Client: The target is a bacterial BrnT family toxin: METVFRWDQAKARSNLRRHGVTFEEAASVFRDTLSVTIGDPLHSAEEDRFVTIGRSSRNRTLVVVHLDIRDAIRIISARLAARRERREYEEGTP
The starting nanobody, numbered sequentially, is: DVQLVESGGGLVQPGGSLRLSCAASESIRRFYSMAWYRQGPGEQRELVAVINAHGVTEYADSVKGRFTISRDNAKNMVYLLMSNLRPEDTAVYYCNRPRRRPWGQGTQVTVSS

The predicted pose of the binder on its target:
């Protein structure tokens, strides 16, 4: 099973500069089977925009904004989760 | 707020197959990981398989290669296809969101000659 990721290279460079997160690391969040994906109500007028919160390959909790387009995920932005968001992601652990 | 109903269990001979079904509410399952757990007689409940909102799966080592988790968002269903069943797969099987309570009634799978 293979998920295809796409992004604008200029946005990826800007995101790394601003947030310290490569889009390659952001893509790894989608391999987290415990990640949570929700619709983004602030952008409801756009295509199906979503926010995914999960653990990256570098063991950091990220918040990734993305579009789901056919068989691909288009990454729009990615940042480290704030302390409260990270706690909420972790709260359901037995 | 989420209602989860398991079905599809039964008595099956070793080497046989079963497909378990989990009916879930529409409000969260497109966006959340869903999991199958099982609890054998006198045992602790264990995670069997997980599928996230994007179709990525993970399996317990004991079932890898034999079990397949899938989801059908249009029907609000999560499935567990169990193949090459063994007596040690005998258990009550539950579906749930990972790390969440309460548990449903589950569905009994019994593998016996």
């Amino acid at each position: 099973m293979e998920t295809v990721f796409r992004w604008d290279q200029a946005k990826a460079r800007s995101n790394l500069r601003r947030h310290g997160v490569t889009f390659e690391e952001a893509a790894s969040v989608f391999r987290d089977t415990l990640s949570v994906t929700i619709g983004d109500p602030l952008h409801s007028a756009e295509e199906d925009r979503f926010v995914t919160i999960g653990r990256s390959s570098r063991n950091r909790t990220l918040v990734v904004v993305h579009l789901d387009i056919r068989d691909a995920i288009r990454i729009i932005s990615a940042r480290l989760a704030a302390r409260r968001e990270r706690r909420e992601y972790e709260e359901g652990t037995p | 707020d989420v209602q989860l109903v398991e079905s599809g269990g039964g008595l099956v001979q070793p080497g046989g197959s079963l497909r378990l079904s989990c009916a879930a509410s529409e409000s969260i399952r497109r966006f959340y990981s869903m999991a199958w757990y099982r609890q054998g007689p006198g045992e602790q409940r264990e995670l069997v398989a997980v599928i996230n909102a994007h179709g990525v799966t993970e399996y317990a080592d004991s079932v890898k290669g034999r079990f397949t988790i899938s989801r059908d968002n249009a029907k609000n269903m999560v499935y567990l296809l169990m193949s090459n069943l063994r007596p040690e797969d005998t258990a009550v099987y539950y579906c749930n969101r990972p790390r969440r309570r309460p548990w449903g009634q589950g569905t009994q799978v019994t593998v016996s000659s």

Consultant: All structures and effects here come from computational prediction, with no binding measurements behind them.

Client: I'm tempted to drop p.Ser33Pro from the panel. Would that mean missing a better binder?

Consultant: Yes, keep it; predicted binding is far better, so it becomes the parent. In CDR1, serine hydrogen-bonds to the backbone of target Thr33 and Ser35, whereas proline rests against target Leu34 and Val36. The pose shifts: binder Arg29 gains a backbone hydrogen bond with target Gly39, and binder Asn52 bonds to target Ser35, though binder Arg99 loses its bond to target Tyr89. Proline's rigid, nonpolar ring probably suits this hydrophobic patch.

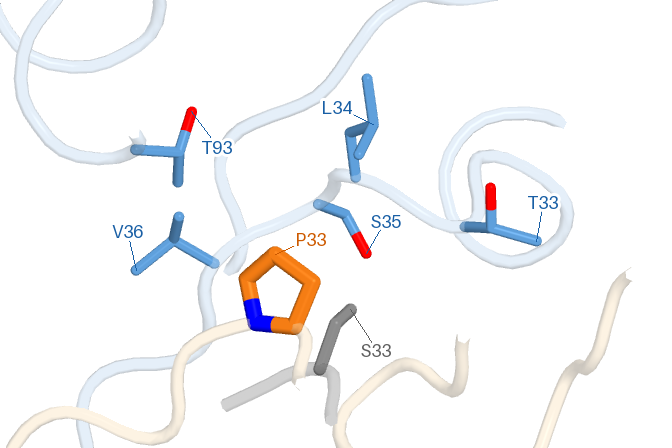
Position 33 in p.Ser33Pro, old side chain gray and new orange, with target Thr33, Leu34, Ser35 and Val36 in blue. Here and below, any dashes link polar atoms that lie close in one sampled model; the description keeps to bonds found in a majority of the models.

Client: Is p.Thr57Ala favourable or unfavourable for binding?

Consultant: Favourable, in the prediction, and it carries forward. Either residue at this CDR2 position only grazes target Thr33. Neighbouring binder Glu58 now leans on that threonine, so the benefit may be indirect.

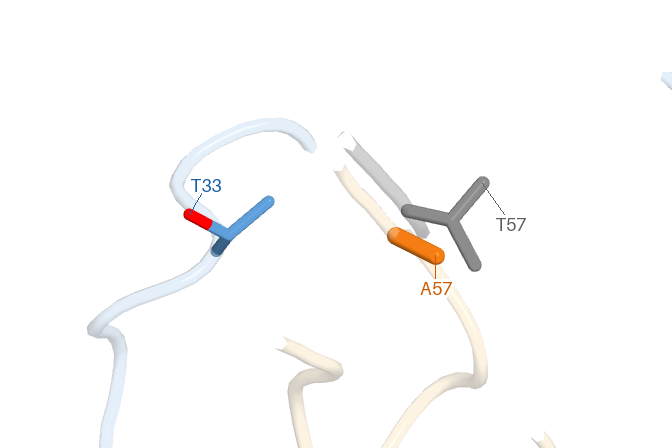
The p.Thr57Ala mutation beside target Thr33.

Client: Label p.Arg30Ile + p.Val56Ala as gain, loss or neutral.

Consultant: A predicted gain, and the new parent. Binder Ile30 keeps arginine's contact with target Ile38, a natural hydrophobic pairing, but gives up a salt bridge to target Glu88. Binder Ala56 meets target Arg31 as valine does, and binder Val50 gains contact with target Thr33. Neither mutation can be credited alone.

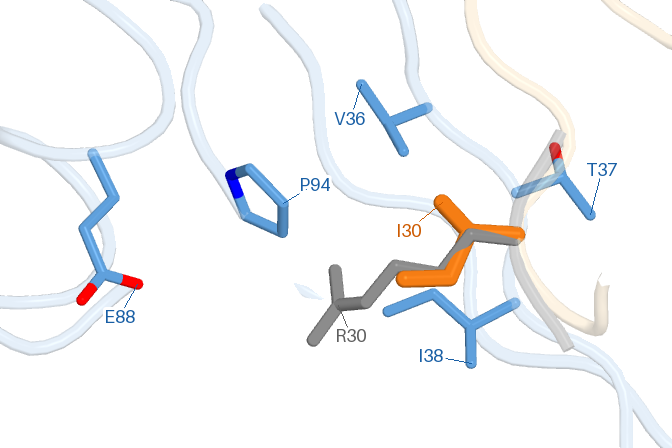
The p.Arg30Ile mutation near target Val36, Ile38 and Glu88.

Client: Could you help me understand how p.Pro33Ile affects recognition of the target?

Consultant: Predicted recognition suffers badly. Proline sits against target Leu34, but with isoleucine the nanobody cannot be placed reliably. Hydrophobicity alone seems insufficient; proline's compact shape or backbone constraint may matter.

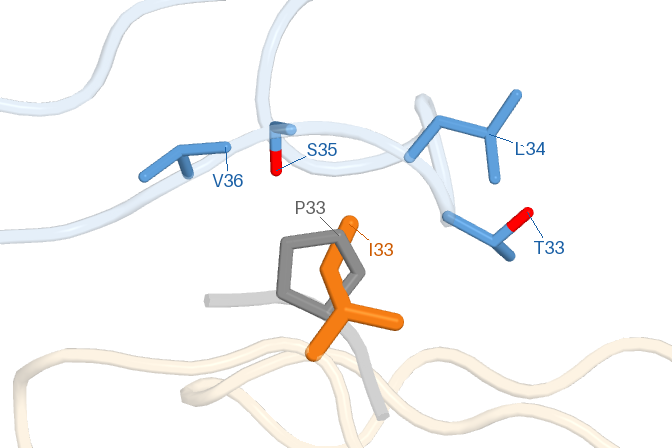
The p.Pro33Ile mutation with target Leu34 and Val36.

Client: Tag p.Phe31Tyr as better, worse or tie.

Consultant: A predicted tie, so the parent stands. Both residues lie against target Thr37 and share a backbone hydrogen bond with it, which doesn't involve the added hydroxyl.

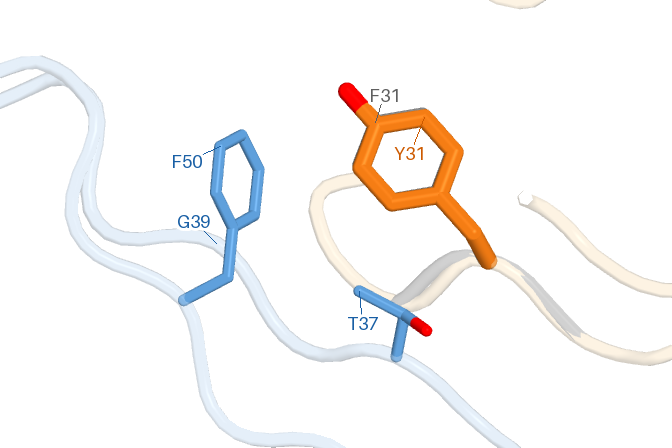
The p.Phe31Tyr mutation with target Thr37, Gly39 and Phe50.

Client: If I drop p.Ala57Ser, do I miss a better binder?

Consultant: No, it is expected to bind about the same, and alanine stays. Both small side chains merely brush target Thr33.

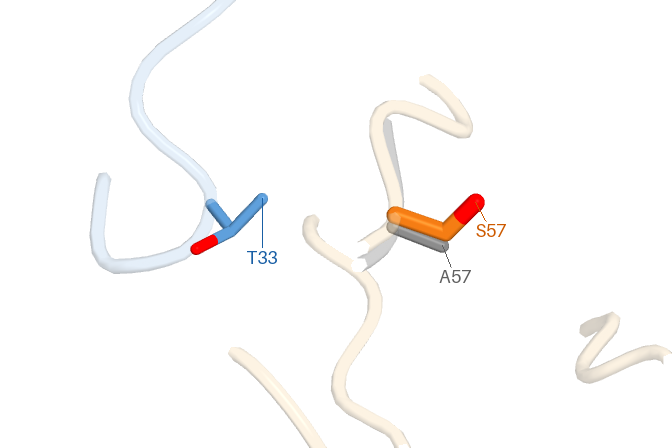
The p.Ala57Ser mutation beside target Thr33.

Client: State whether p.Arg29Ser + p.Pro98Gly is favourable or unfavourable.

Consultant: Unfavourable for predicted binding. Binder Ser29 keeps the backbone bond to target Gly39 but loses arginine's contact with Pro41. In CDR3, Gly98 gives up proline's contact with target Leu34 and only skims the target's tail. Binder Val50 also leaves target Thr33. Either smaller residue could be responsible.

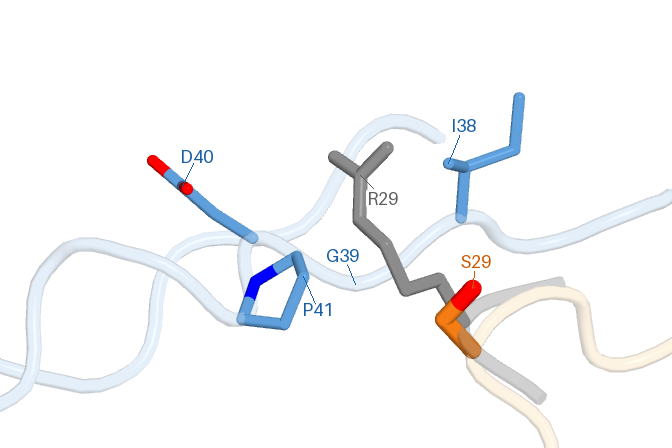
The p.Arg29Ser mutation near target Gly39 and Pro41.

Client: Is p.Arg29Phe a gain, a loss or neutral?

Consultant: Neutral, as modelled, so arginine remains. Phenylalanine preserves both the backbone bond to target Gly39 and the contact with target Pro41, suggesting that positive charge is dispensable here.

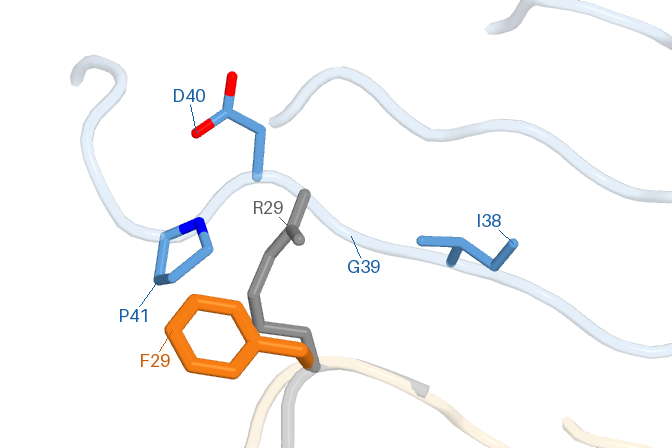
The p.Arg29Phe mutation near target Gly39 and Pro41.

Client: I wonder what p.Tyr32His + p.Asn52His + p.Pro98Asp does to recognition.

Consultant: It suffers severely in the prediction, with no dependable binding mode. In the parent, Tyr32 touches target Val36 and Pro98 touches target Leu34. Binder Asn52 hydrogen-bonds to target Ser35 and the backbone of Phe30 and Asp32, while contacting Thr33. With all three replaced, the blame can't be divided.

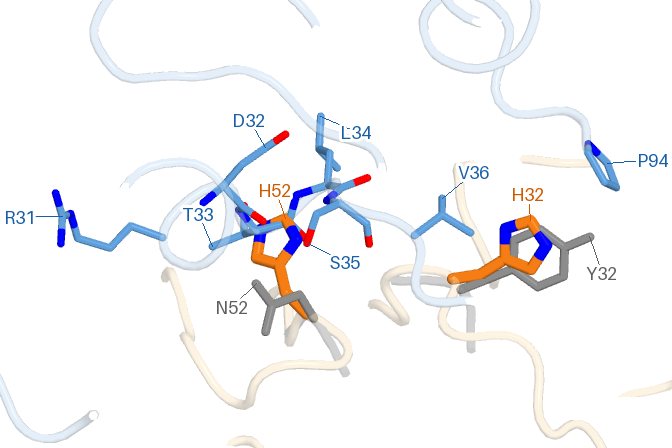
The p.Asn52His and p.Tyr32His mutations, laid onto the parent's pose, near target Asp32, Ser35 and Val36.

Client: Better, worse or tie for p.Asn52Lys?

Consultant: Predicted to be far worse, with no trustworthy placement. Asparagine's short amide both donates and accepts hydrogen bonds. Long, charged lysine probably can't reproduce its network with target Phe30, Asp32 and Ser35.

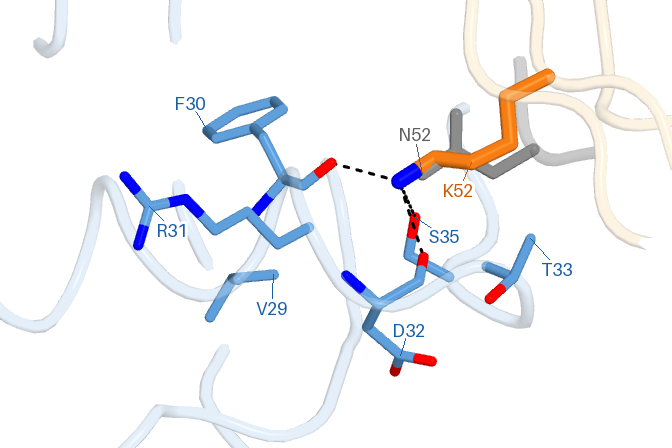
The p.Asn52Lys mutation among target Phe30, Asp32, Thr33 and Ser35.

Client: Would dropping p.Arg29Tyr + p.Pro33Ala + p.Ala56Val cost me a better binder?

Consultant: No, drop it; predicted binding declines sharply. Binder Tyr29 and Ala33 retain the old contacts, and Val56 adds target Thr33 to Arg31. However, binder Val50 loses its contact with target Thr33, and binder Glu58 its hydrogen bond there. Proline's removal is a plausible cause, given the other results at 33, but this mutant doesn't isolate it.

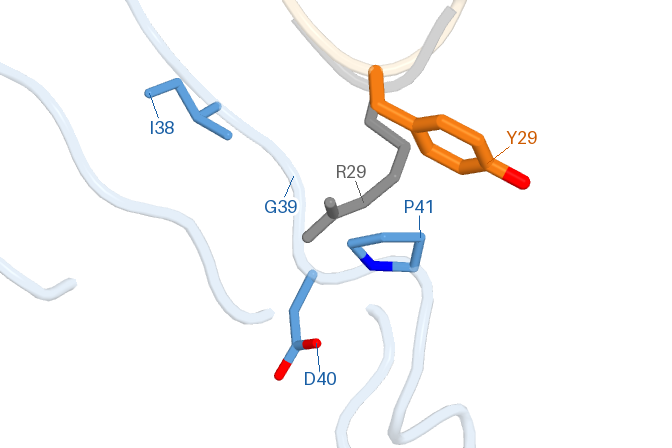
The p.Arg29Tyr mutation near target Gly39 and Pro41.

Client: Is p.Asn52Phe + p.Arg99Tyr favourable or unfavourable?

Consultant: Strongly unfavourable, by prediction. Binder Phe52 touches target Phe30, Arg31 and Thr33 but makes none of asparagine's hydrogen bonds. Binder position 99 trades faint contacts near target Glu90 for faint ones around Leu34. Despite some new contacts elsewhere, binder Ile30 leaves target Ile38 and binder Pro33 leaves target Leu34. I suspect the lost hydrogen bonds, though both mutations may contribute.

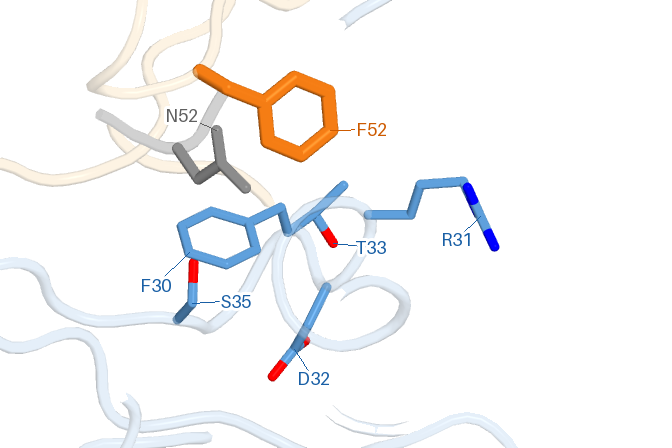
The p.Asn52Phe mutation among target Phe30, Arg31 and Thr33.

Client: Label p.Ile30Thr as gain, loss or neutral.

Consultant: Neutral in the prediction, so isoleucine stays. Threonine only grazes target Val36, Thr37 and Ile38, suggesting that isoleucine's closer contact with Ile38 is not essential.

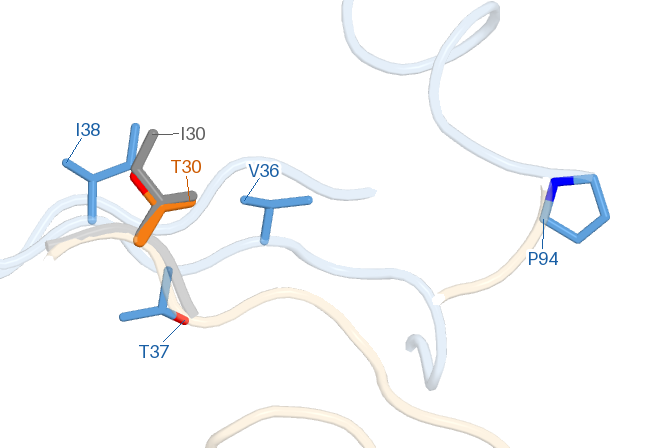
The p.Ile30Thr mutation beside target Val36, Thr37 and Ile38.

Client: How does p.Ala53Asn affect recognition?

Consultant: Predicted recognition suffers. Alanine scarcely reaches target Thr37; asparagine presses against it, while binder Val50 loses target Thr33. The larger side chain may nudge CDR2 out of place.

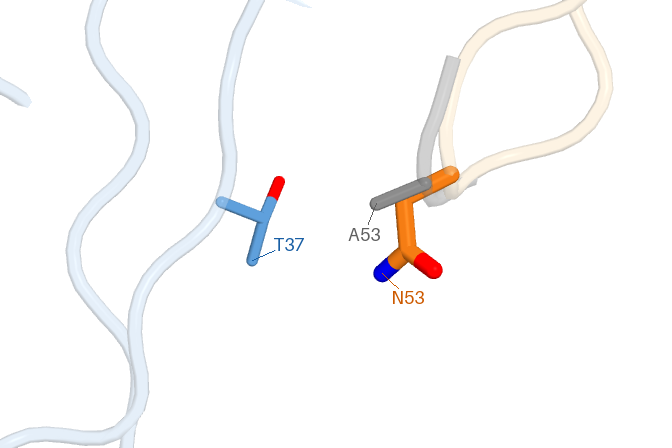
The p.Ala53Asn mutation beside target Thr37.

Client: Tag p.Phe31Leu + p.Asn52Asp + p.Ala56Lys as better, worse or tie.

Consultant: Far worse, as computed, and no credible complex emerges. The parent uses these positions to engage target Thr37, the Phe30 to Ser35 stretch, and Arg31, respectively. Aspartate lacks asparagine's hydrogen-bond donor, and lysine could repel target Arg31, but neither explanation is tested separately.

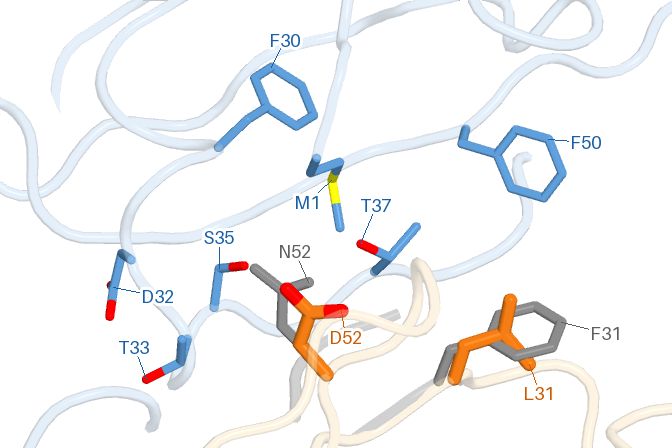
The p.Asn52Asp and p.Phe31Leu mutations near target Phe30, Asp32, Ser35 and Thr37.

Client: I'm tempted to drop p.Pro33Asn. Would I miss a better binder?

Consultant: No, drop it; predicted binding falls steeply and the placement becomes unreliable. Asparagine offers neither proline's nonpolar surface for target Leu34 nor its rigidity. Since serine and isoleucine also fare poorly, the ring itself seems important.

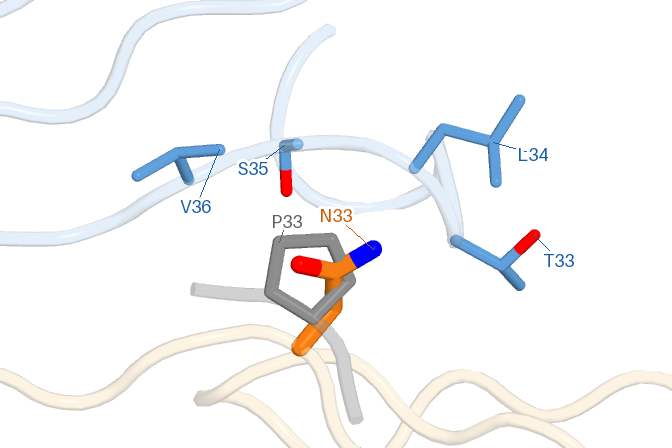
The p.Pro33Asn mutation with target Leu34 and Val36.

Client: State whether p.Tyr32Asp is favourable or unfavourable.

Consultant: Predicted to be unfavourable. Tyrosine covers target Val36, which short, charged aspartate hardly reaches. Binder Phe31 gains target Phe50, but binder Arg29 loses its bond to target Gly39 and binder Ile30 loses target Ile38. The aromatic ring may help hold CDR1 along the target strand.

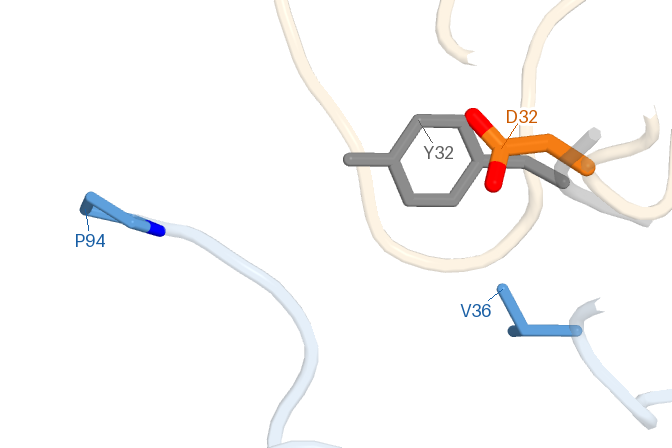
The p.Tyr32Asp mutation near target Val36 and Pro94.

Client: Gain, loss or neutral for p.Glu58Asp?

Consultant: Neutral, as predicted, and glutamate is retained. Shorter aspartate gives up the hydrogen bond and close contact with target Thr33, so these appear to contribute little.

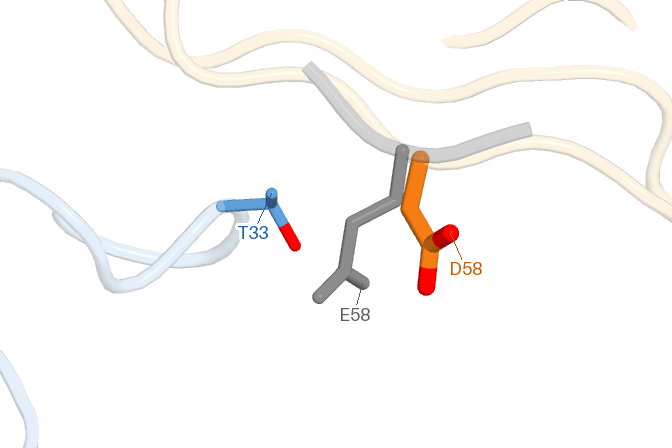
The p.Glu58Asp mutation beside target Thr33.

Client: Help me understand how p.Ile28Ser + p.Phe31Tyr + p.Arg101Thr affects recognition.

Consultant: Predicted recognition improves, and all three are kept. Binder Tyr31 maintains phenylalanine's backbone bond and contact with target Thr37, and is neutral alone. Binder positions 28 and 101 have no consistent target contact before or after, so the contacts don't explain the improvement.

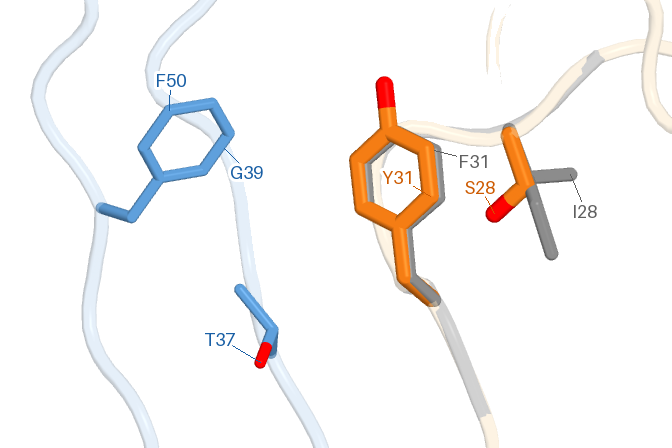
The p.Phe31Tyr and p.Ile28Ser mutations, with target Thr37, Gly39 and Phe50.

Client: Which design is best overall?

Consultant: That last mutant, with a confidently modelled interface and far better predicted binding than the start. It carries p.Ile28Ser + p.Arg30Ile + p.Phe31Tyr + p.Ser33Pro + p.Val56Ala + p.Thr57Ala + p.Arg101Thr.

Its sequence is: DVQLVESGGGLVQPGGSLRLSCAASESSRIYYPMAWYRQGPGEQRELVAVINAHGAAEYADSVKGRFTISRDNAKNMVYLLMSNLRPEDTAVYYCNRPRRTPWGQGTQVTVSS

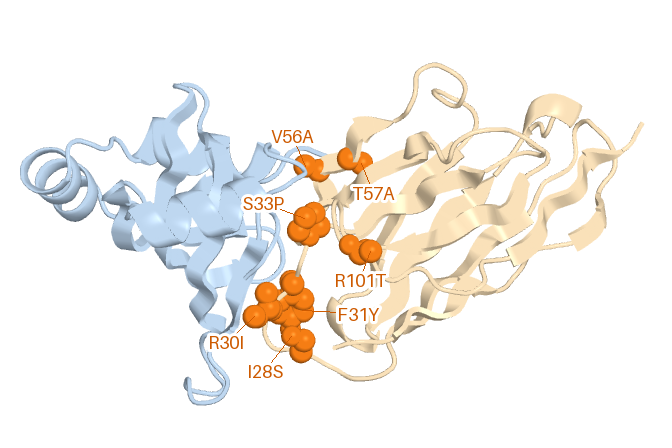
The final complex, target pale blue and binder pale orange, with side chains that differ from the start as orange spheres.

Client: What does this target want from a binder?

Consultant: The predictions favour a CDR1 lying along target Val36 to Gly39, with backbone hydrogen bonds from binder positions 29 and 31. They favour proline at 33 against target Leu34 and Val36, tyrosine at 32 over Val36, and asparagine at 52 bonding to target Phe30, Asp32 and Ser35. Binder His54 contacts target Phe30, Thr37, Asp68 and Ile73, and binder Pro98 meets target Leu34, though neither is varied alone.

Small residues suit binder positions 53 and 57. There is latitude at 29 (arginine or phenylalanine), 30 (isoleucine or threonine), 31 (phenylalanine or tyrosine) and 58 (glutamate or aspartate). The predictions argue against replacing binder Pro33 or Asn52, putting aspartate at 32, or enlarging Ala53 to asparagine.